The target is a DUF2790 domain-containing protein from Oceanospirillaceae.

Target sequence: MSRLSYVLKYLTVIGILGFYGIAASAECRDFDAIAAANAKAASYFKDGEVFHPAVVQKVHNTSGRKEIASYIKTGEKRYSIFTLVDAECKVKFRKRTRQGD

Starting minibinder sequence: GSEFEAAGGFSRREREFFRRLLIERMGMSEEIAAEFLEDVLSDPDGEPMPFTERNRRENYRFLFDFIQ

Predicted complex (target, then binder):
């Protein structure tokens, strides 16, 4: 019984550490692009918090750029923050922002 | 200096106005407010937007709506 719980804890820790060991060897994967987009979007607000998982709206095959919608709240206001993430995980703001209710 | 500080489609007065609103109303730091304004005034699709009255008006409308 307890041996299964032990293994699950170890796998979690090892997975996190192993993930940090991967250096820029490929394009910006969705996982990394979403993290970068959310971090950028939230940073615009004093106490911005992600309140809904980001959405990869489009992937440009030629450039590798990804259009991502992030969902940030600050107090009672909710915002849709649109960004474009390039193959180097650099985030650029897109001008299409909508406050979500 | 007398150099152009309005590169990006806004006059210096418009930049100062929106920067102050972003700091006071949205709680942005001075550095983030400047960065956000630069991001808004740039076209992320690759080419810089031309300095036209239409582009300036669209950016003004976006910022006004965003800061609401």
């Amino acid at each position: 019984m307890s041996r299964l719980s032990y293994v699950l804890k170890y796998l979690t820790v090892i997975g996190i550490l192993g993930f940090y060991g991967i250096a820029a060897s490929a394009e910006c994967r969705d996982f990394d692009a979403i993290a970068a987009a959310n971090a950028k979007a939230a940073s615009y607000f004093k106490d911005g918090e992600v309140f809904h998982p980001a959405v990869v709206q489009k992937v440009h095959n030629t450039s590798g750029r990804k259009e991502i919608a992030s969902y940030i709240k600050t107090g009672e206001k909710r915002y849709s923050i649109f960004t474009l993430v390039d193959a180097e995980c650099k985030v650029k703001f897109r001008k299409r922002t909508r406050q979500g209710d | 200096g007398s150099e152009f500080e309005a590169a990006g489609g806004f006059s210096r007065r418009e930049r100062e106005f929106f920067r102050r609103l972003l700091i006071e109303r949205m709680g942005m730091s001075e550095e983030i407010a400047a960065e956000f304004l630069e991001d808004v005034l740039s076209d992320p699709d690759g080419e810089p937007m031309p300095f036209t009255e239409r582009n300036r008006r669209e950016n003004y409308r976006f910022l006004f709506d965003f800061i609401q």

All structures and binding outcomes described here are computational predictions, not measurements.

## Trial 1

A6E+S42T alters the binder's Ala6, in helix 1 and without lasting target contact, and Ser42, a loop residue that grazes target Lys95. The pair is predicted to strengthen binding and becomes the working design. Neither new residue holds a contact with the target, so the contacts do not explain the gain.

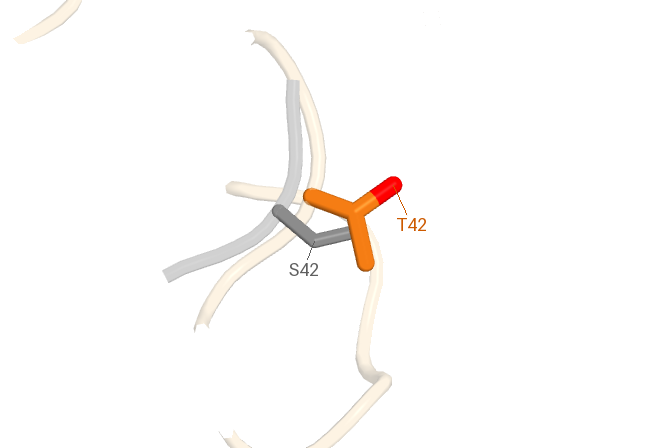
S42T, with no target residue near enough to draw; close-ups show the old side chain in gray, the new in orange and target residues in blue. These views use one predicted model apiece and draw its polar contacts as dashes; the text counts only contacts that most of the models share.

## Trial 2

M28L replaces a binder loop methionine that rests against target Tyr44. Predicted affinity falls sharply, and the change is dropped. The variant cannot be placed reliably on the target. Because leucine is also hydrophobic, the site may depend on methionine's longer, unbranched shape.

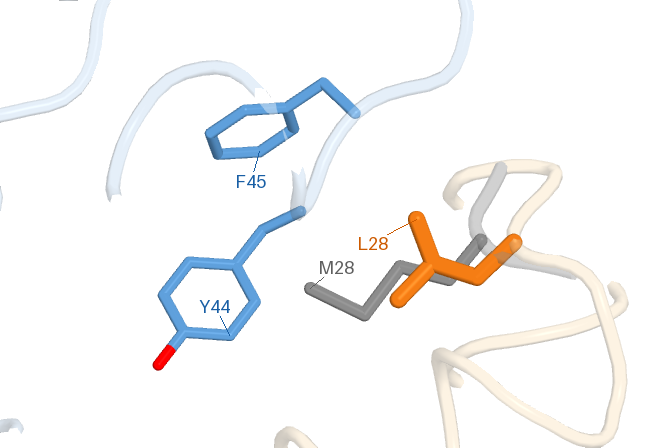
M28L beside target Tyr44 and Phe45.

## Trial 3

M28K+F66L changes the same methionine and the binder's Phe66, which extends from helix 4 onto target Phe45, Tyr79 and Ile81. Predicted binding is much weaker, and neither change is kept. No dependable binding mode emerges. A charge at a nonpolar contact or the loss of the aromatic ring could each be responsible.

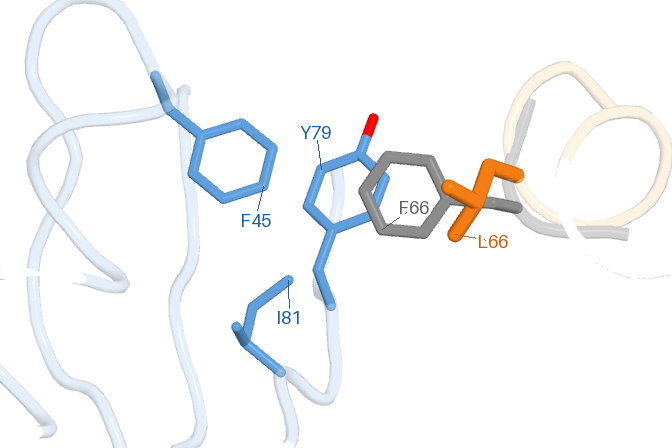
F66L, overlaid on the earlier pose, with target Phe45, Tyr79 and Ile81.

## Trial 4

D45W+F66M replaces binder Asp45, a loop residue salt-bridged to target Arg65, along with Phe66 on its hydrophobic patch. Predicted affinity is essentially unchanged, so the working design stands. The new Trp45 lies against target His60, Arg65, Glu67, Leu84 and Arg98, while Met66 retains only target Tyr79. Added packing in the loop may offset packing lost at helix 4.

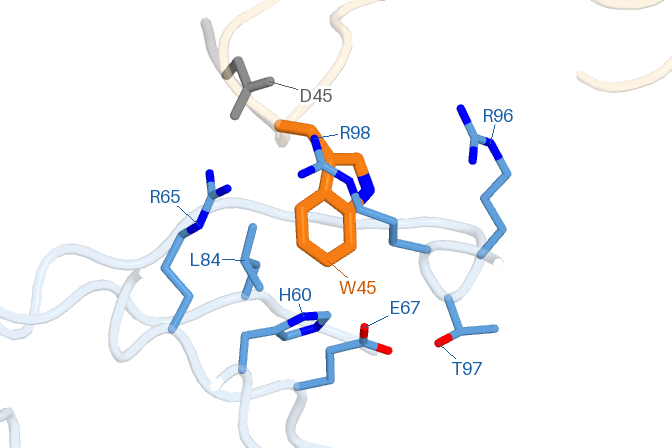
D45W among target residues including His60, Arg65, Glu67, Leu84 and Arg98.

## Trial 5

D45Y+F66V revisits the same salt bridge and hydrophobic contact. This combination is predicted to impair binding and is set aside. The binder shifts, with its Tyr45 touching target His60 and Leu84 and hydrogen-bonding to Glu67. Its Val66 makes no lasting contact, probably because valine is too short to reach the patch.

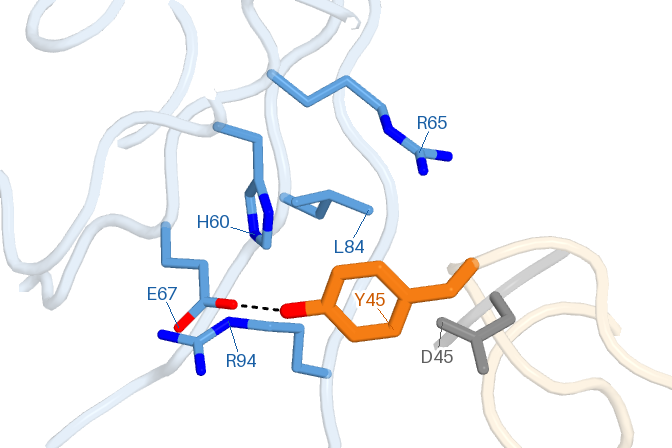
D45Y near target His60, Arg65, Glu67, Leu84 and Arg94, with the old binder overlaid on the new pose.

## Trial 6

M26T+I32W changes binder Met26 in helix 2, which touches target Tyr79, and binder Ile32 in helix 3, which touches target Tyr44. Predicted binding is weaker, and both changes are discarded. Thr26 still meets target Tyr79, Trp32 covers target Ser43 and Tyr44, and binder Ser29 gains a backbone hydrogen bond to that tyrosine. These added contacts leave the decline unexplained.

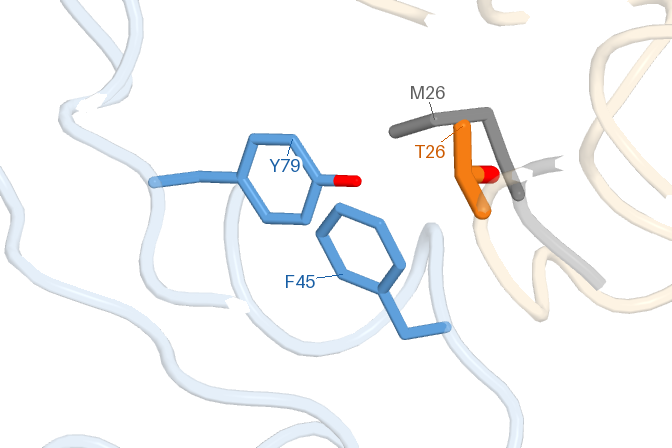
M26T beside target Phe45 and Tyr79.

## Trial 7

R25D reverses the charge of binder Arg25, a helix 2 residue with a backbone hydrogen bond to target Lys77. The change is expected to hurt binding and is not retained. Asp25 has no persistent partner on the target, suggesting that the shorter side chain cannot support the link.

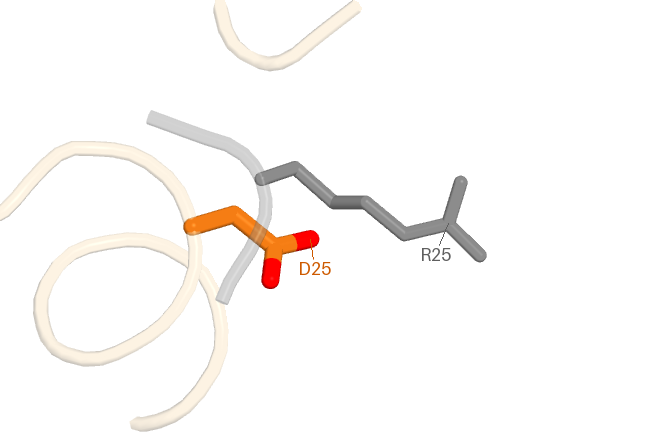
R25D, with no target residue within drawing range.

## Trial 8

M26L substitutes leucine for the helix 2 methionine that contacts target Tyr79. Predicted affinity rises substantially, and the change enters the working design.

Leu26 sits against target Phe45, and its backbone hydrogen-bonds to that of target Lys46. Binder Asp39 leaves target Lys40 and Tyr44 for Lys92 and the backbone of Phe93. Binder Ile32 also reaches target Ser43, while binder Phe66 loses target Tyr79. The compact, branched leucine may seat helix 2 more snugly and let the neighboring contacts rearrange.

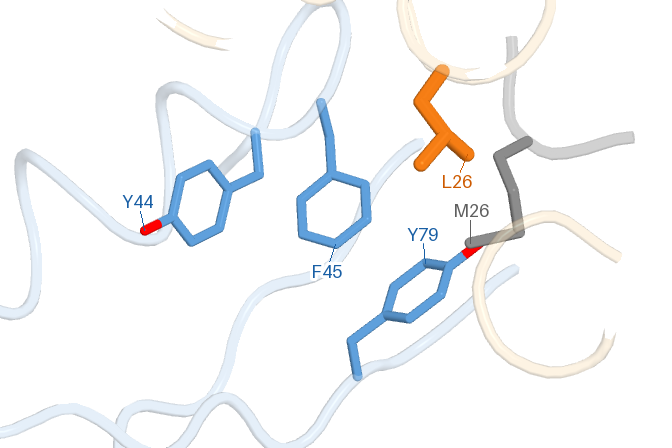
M26L with target Tyr44, Phe45 and Tyr79.

## Trial 9

F62Q puts an amide in place of a helix 4 ring that lies against target Phe93 and Lys95. It is predicted to weaken binding, so the binder keeps Phe62. Gln62 hydrogen-bonds to the backbone of target Arg94, but the ring's packing disappears, as do the contacts of binder Asn59 with target Lys95 and binder Phe66 with target Ile81. New polar bonds apparently do not repay the lost hydrophobic contact.

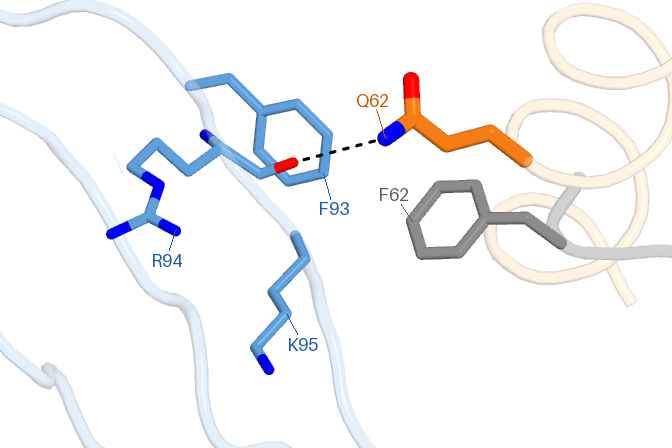
F62Q with target Phe93, Arg94 and Lys95.

## Trial 10

D43I replaces a binder loop aspartate that only brushes target Lys92. Predicted binding is far weaker, and the change is rejected. Ile43 finds no stable contact, and the binder moves, losing the links from its Leu26 to target Phe45 and Lys46. Aspartate may maintain the loop's shape or complement this positively charged part of the target.

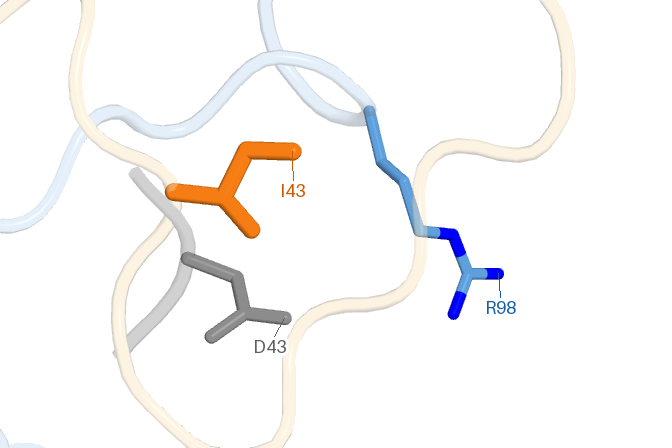
D43I with target Arg98.

## Trial 11

P44Y+M49E alters binder loop residues at the edge of contact: Pro44 skims target Arg65, Leu84 and Lys92, and Met49 skims target Lys95. The pair is predicted to improve binding and is carried forward.

The binder's new Tyr44 nestles against target His60, Leu84 and Arg94 and makes a backbone hydrogen bond to Arg65. Its Glu49 forms a salt bridge with target Lys95, and its Asp39 and Thr42 gain backbone hydrogen bonds to target Lys92. Both the larger aromatic surface and the charge pairing plausibly contribute, though their effects cannot be separated.

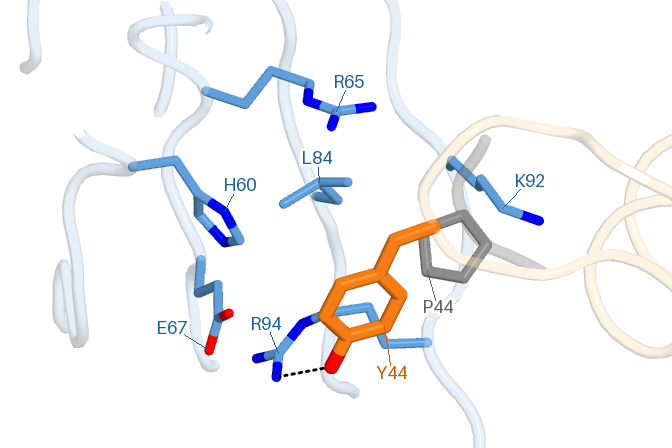
P44Y among target His60, Arg65, Glu67, Leu84, Lys92 and Arg94.

## Trial 12

E35R reverses the charge of a helix 3 glutamate salt-bridged to target Lys40. Predicted affinity falls steeply, and the glutamate stays. Arg35 hydrogen-bonds to the backbone of target Ser43 but brings a positive charge close to Lys40. Repulsion is a likely reason that the binder shifts and its Leu26 lets go of target Phe45 and Lys46.

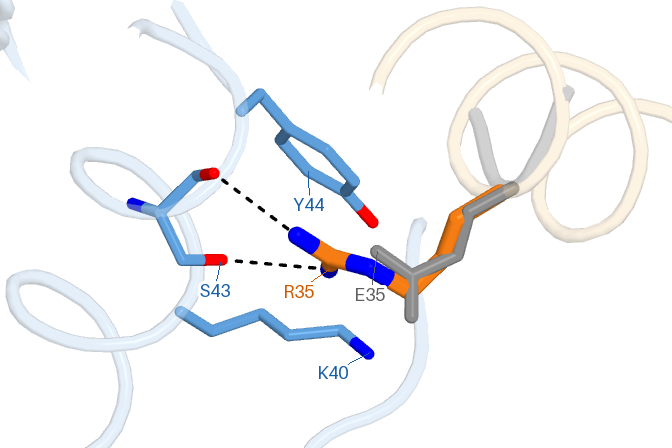
E35R near target Lys40, Ser43 and Tyr44, with the old binder overlaid on the new pose.

## Trial 13

M28F+F66I changes binder Met28, on target Tyr44, and binder Phe66, now on target Phe45, Ile81 and Phe93. The pair is expected to hurt binding severely and is dropped. The binder's placement becomes uncertain even though both residues remain hydrophobic, which suggests that shape matters at one or both sites.

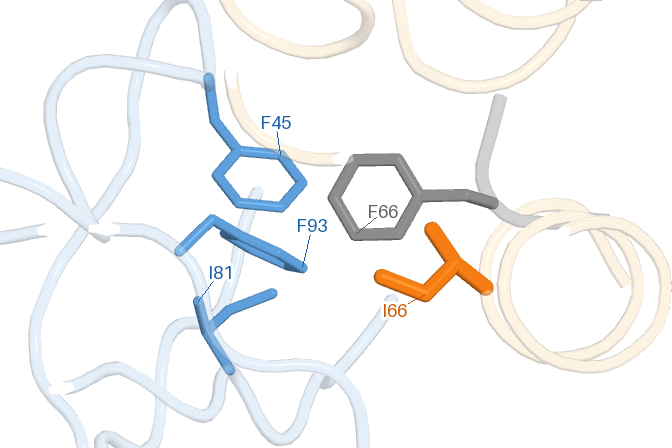
F66I with target Phe45, Ile81 and Phe93.

## Trial 14

L26M+D39N restores methionine at the contact with target Phe45 and Lys46 and neutralizes binder Asp39, which bonds to target Lys92 and the Phe93 backbone. Predicted binding is much weaker, leaving the working design unchanged.

Met26 preserves leucine's contacts. Asn39 stays against target Lys92 and Phe93 but loses the salt bridge and hydrogen bonds. The missing charge may matter, although Trial 8 suggests that the return to methionine could itself account for much of the loss.

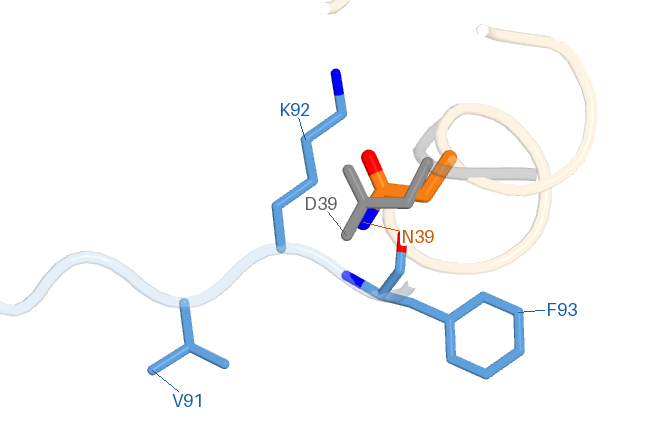
D39N with target Val91, Lys92 and Phe93.

## Trial 15

I32E+E49L replaces binder Ile32, which lies on target Ser43 and Tyr44, and binder Glu49, the partner of target Lys95. It is predicted to impair binding greatly and is not adopted. No reliable arrangement of the complex results. The cause could be a carboxylate at a hydrophobic contact, removal of the salt bridge, or both.

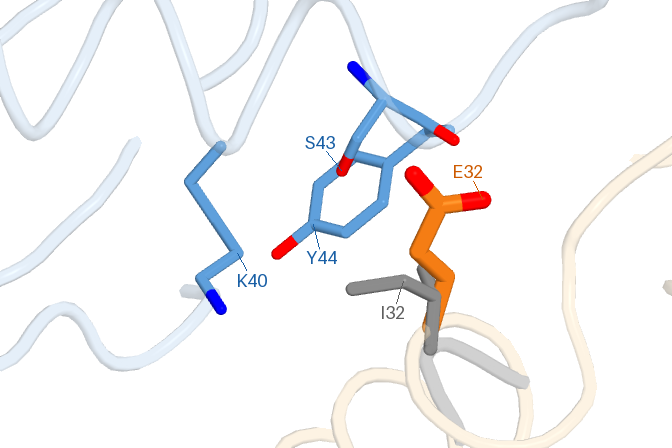
I32E, overlaid on the earlier pose, with target Lys40, Ser43 and Tyr44.

## Trial 16

F66Y+Q68V adds a hydroxyl to the ring contacting target Phe45, Ile81 and Phe93, and replaces the binder's terminal Gln68, which has a backbone hydrogen bond to target Lys77. Predicted affinity falls markedly, and neither change is kept. The complex is too uncertain to assign contacts. The hydroxyl may fit poorly in a nonpolar site, though valine could also contribute.

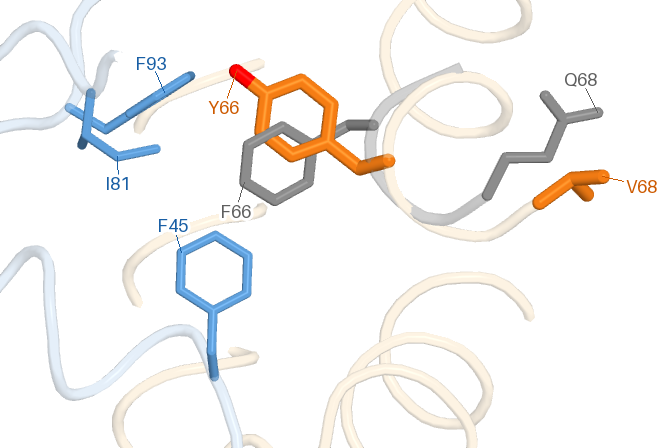
F66Y+Q68V, overlaid on the earlier pose, with target Phe45, Ile81 and Phe93.

## Trial 17

E58Q+F66Y combines the same ring substitution with a change to binder Glu58, a helix 4 residue lacking sustained target contact. Predicted binding is far weaker, and the pair is discarded. Again the binder has no well-defined position. Tyr66 is common to this trial and the previous one, making it the likelier cause, perhaps through crowding or burial of its hydroxyl.

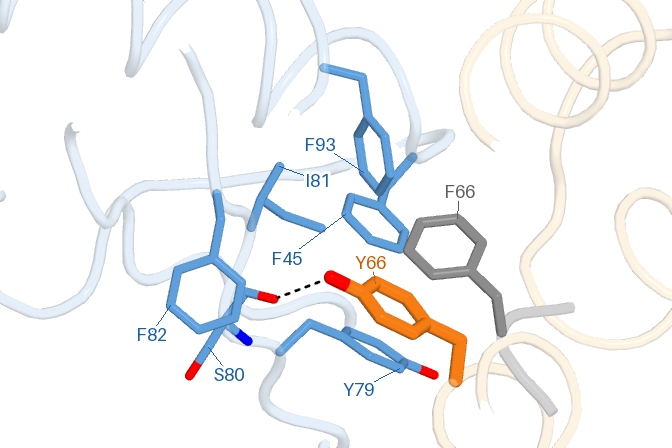
F66Y among target residues including Phe45, Tyr79, Ile81 and Phe93.

## Final design and target preferences

The best design is that of Trial 11, carrying A6E+M26L+S42T+P44Y+M49E. Its predicted binding is much stronger than that of the starting design, and its interface is modelled with confidence.

Final sequence: GSEFEEAGGFSRREREFFRRLLIERLGMSEEIAAEFLEDVLTDYDGEPEPFTERNRRENYRFLFDFIQ

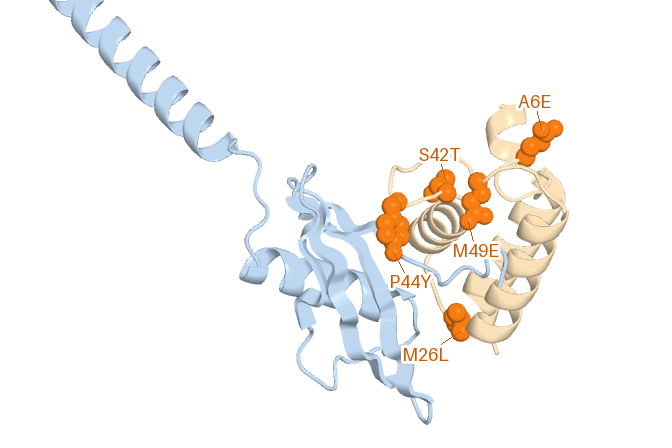
The final complex, with the target in pale blue, the binder in pale orange and side chains that differ from the start as orange spheres.

The predictions favor a closely fitted hydrophobic face over target Tyr44, Phe45, Ile81 and Phe93. On the binder, this means leucine at 26, the clearest individual gain, methionine at 28 and phenylalanine at 62. Binder Ile32 and Phe66 also appear preferred, although they are varied only alongside other positions, and the untested Phe36 and Val40 complete the face.

Around this core, the predictions favor acidic side chains facing the target's basic ones: binder Glu35, Asp39, Asp45 and Glu49 pair with target Lys40, Lys92, Arg65 and Lys95, respectively. The binder loop does best with Asp43 retained and with tyrosine at 44, introduced together with Glu49, against target His60, Leu84 and Arg94.

They disfavor a positive charge near target Lys40 and, on the binder, aspartate at 25, leucine at 28, isoleucine at 43 and polar groups within the hydrophobic face.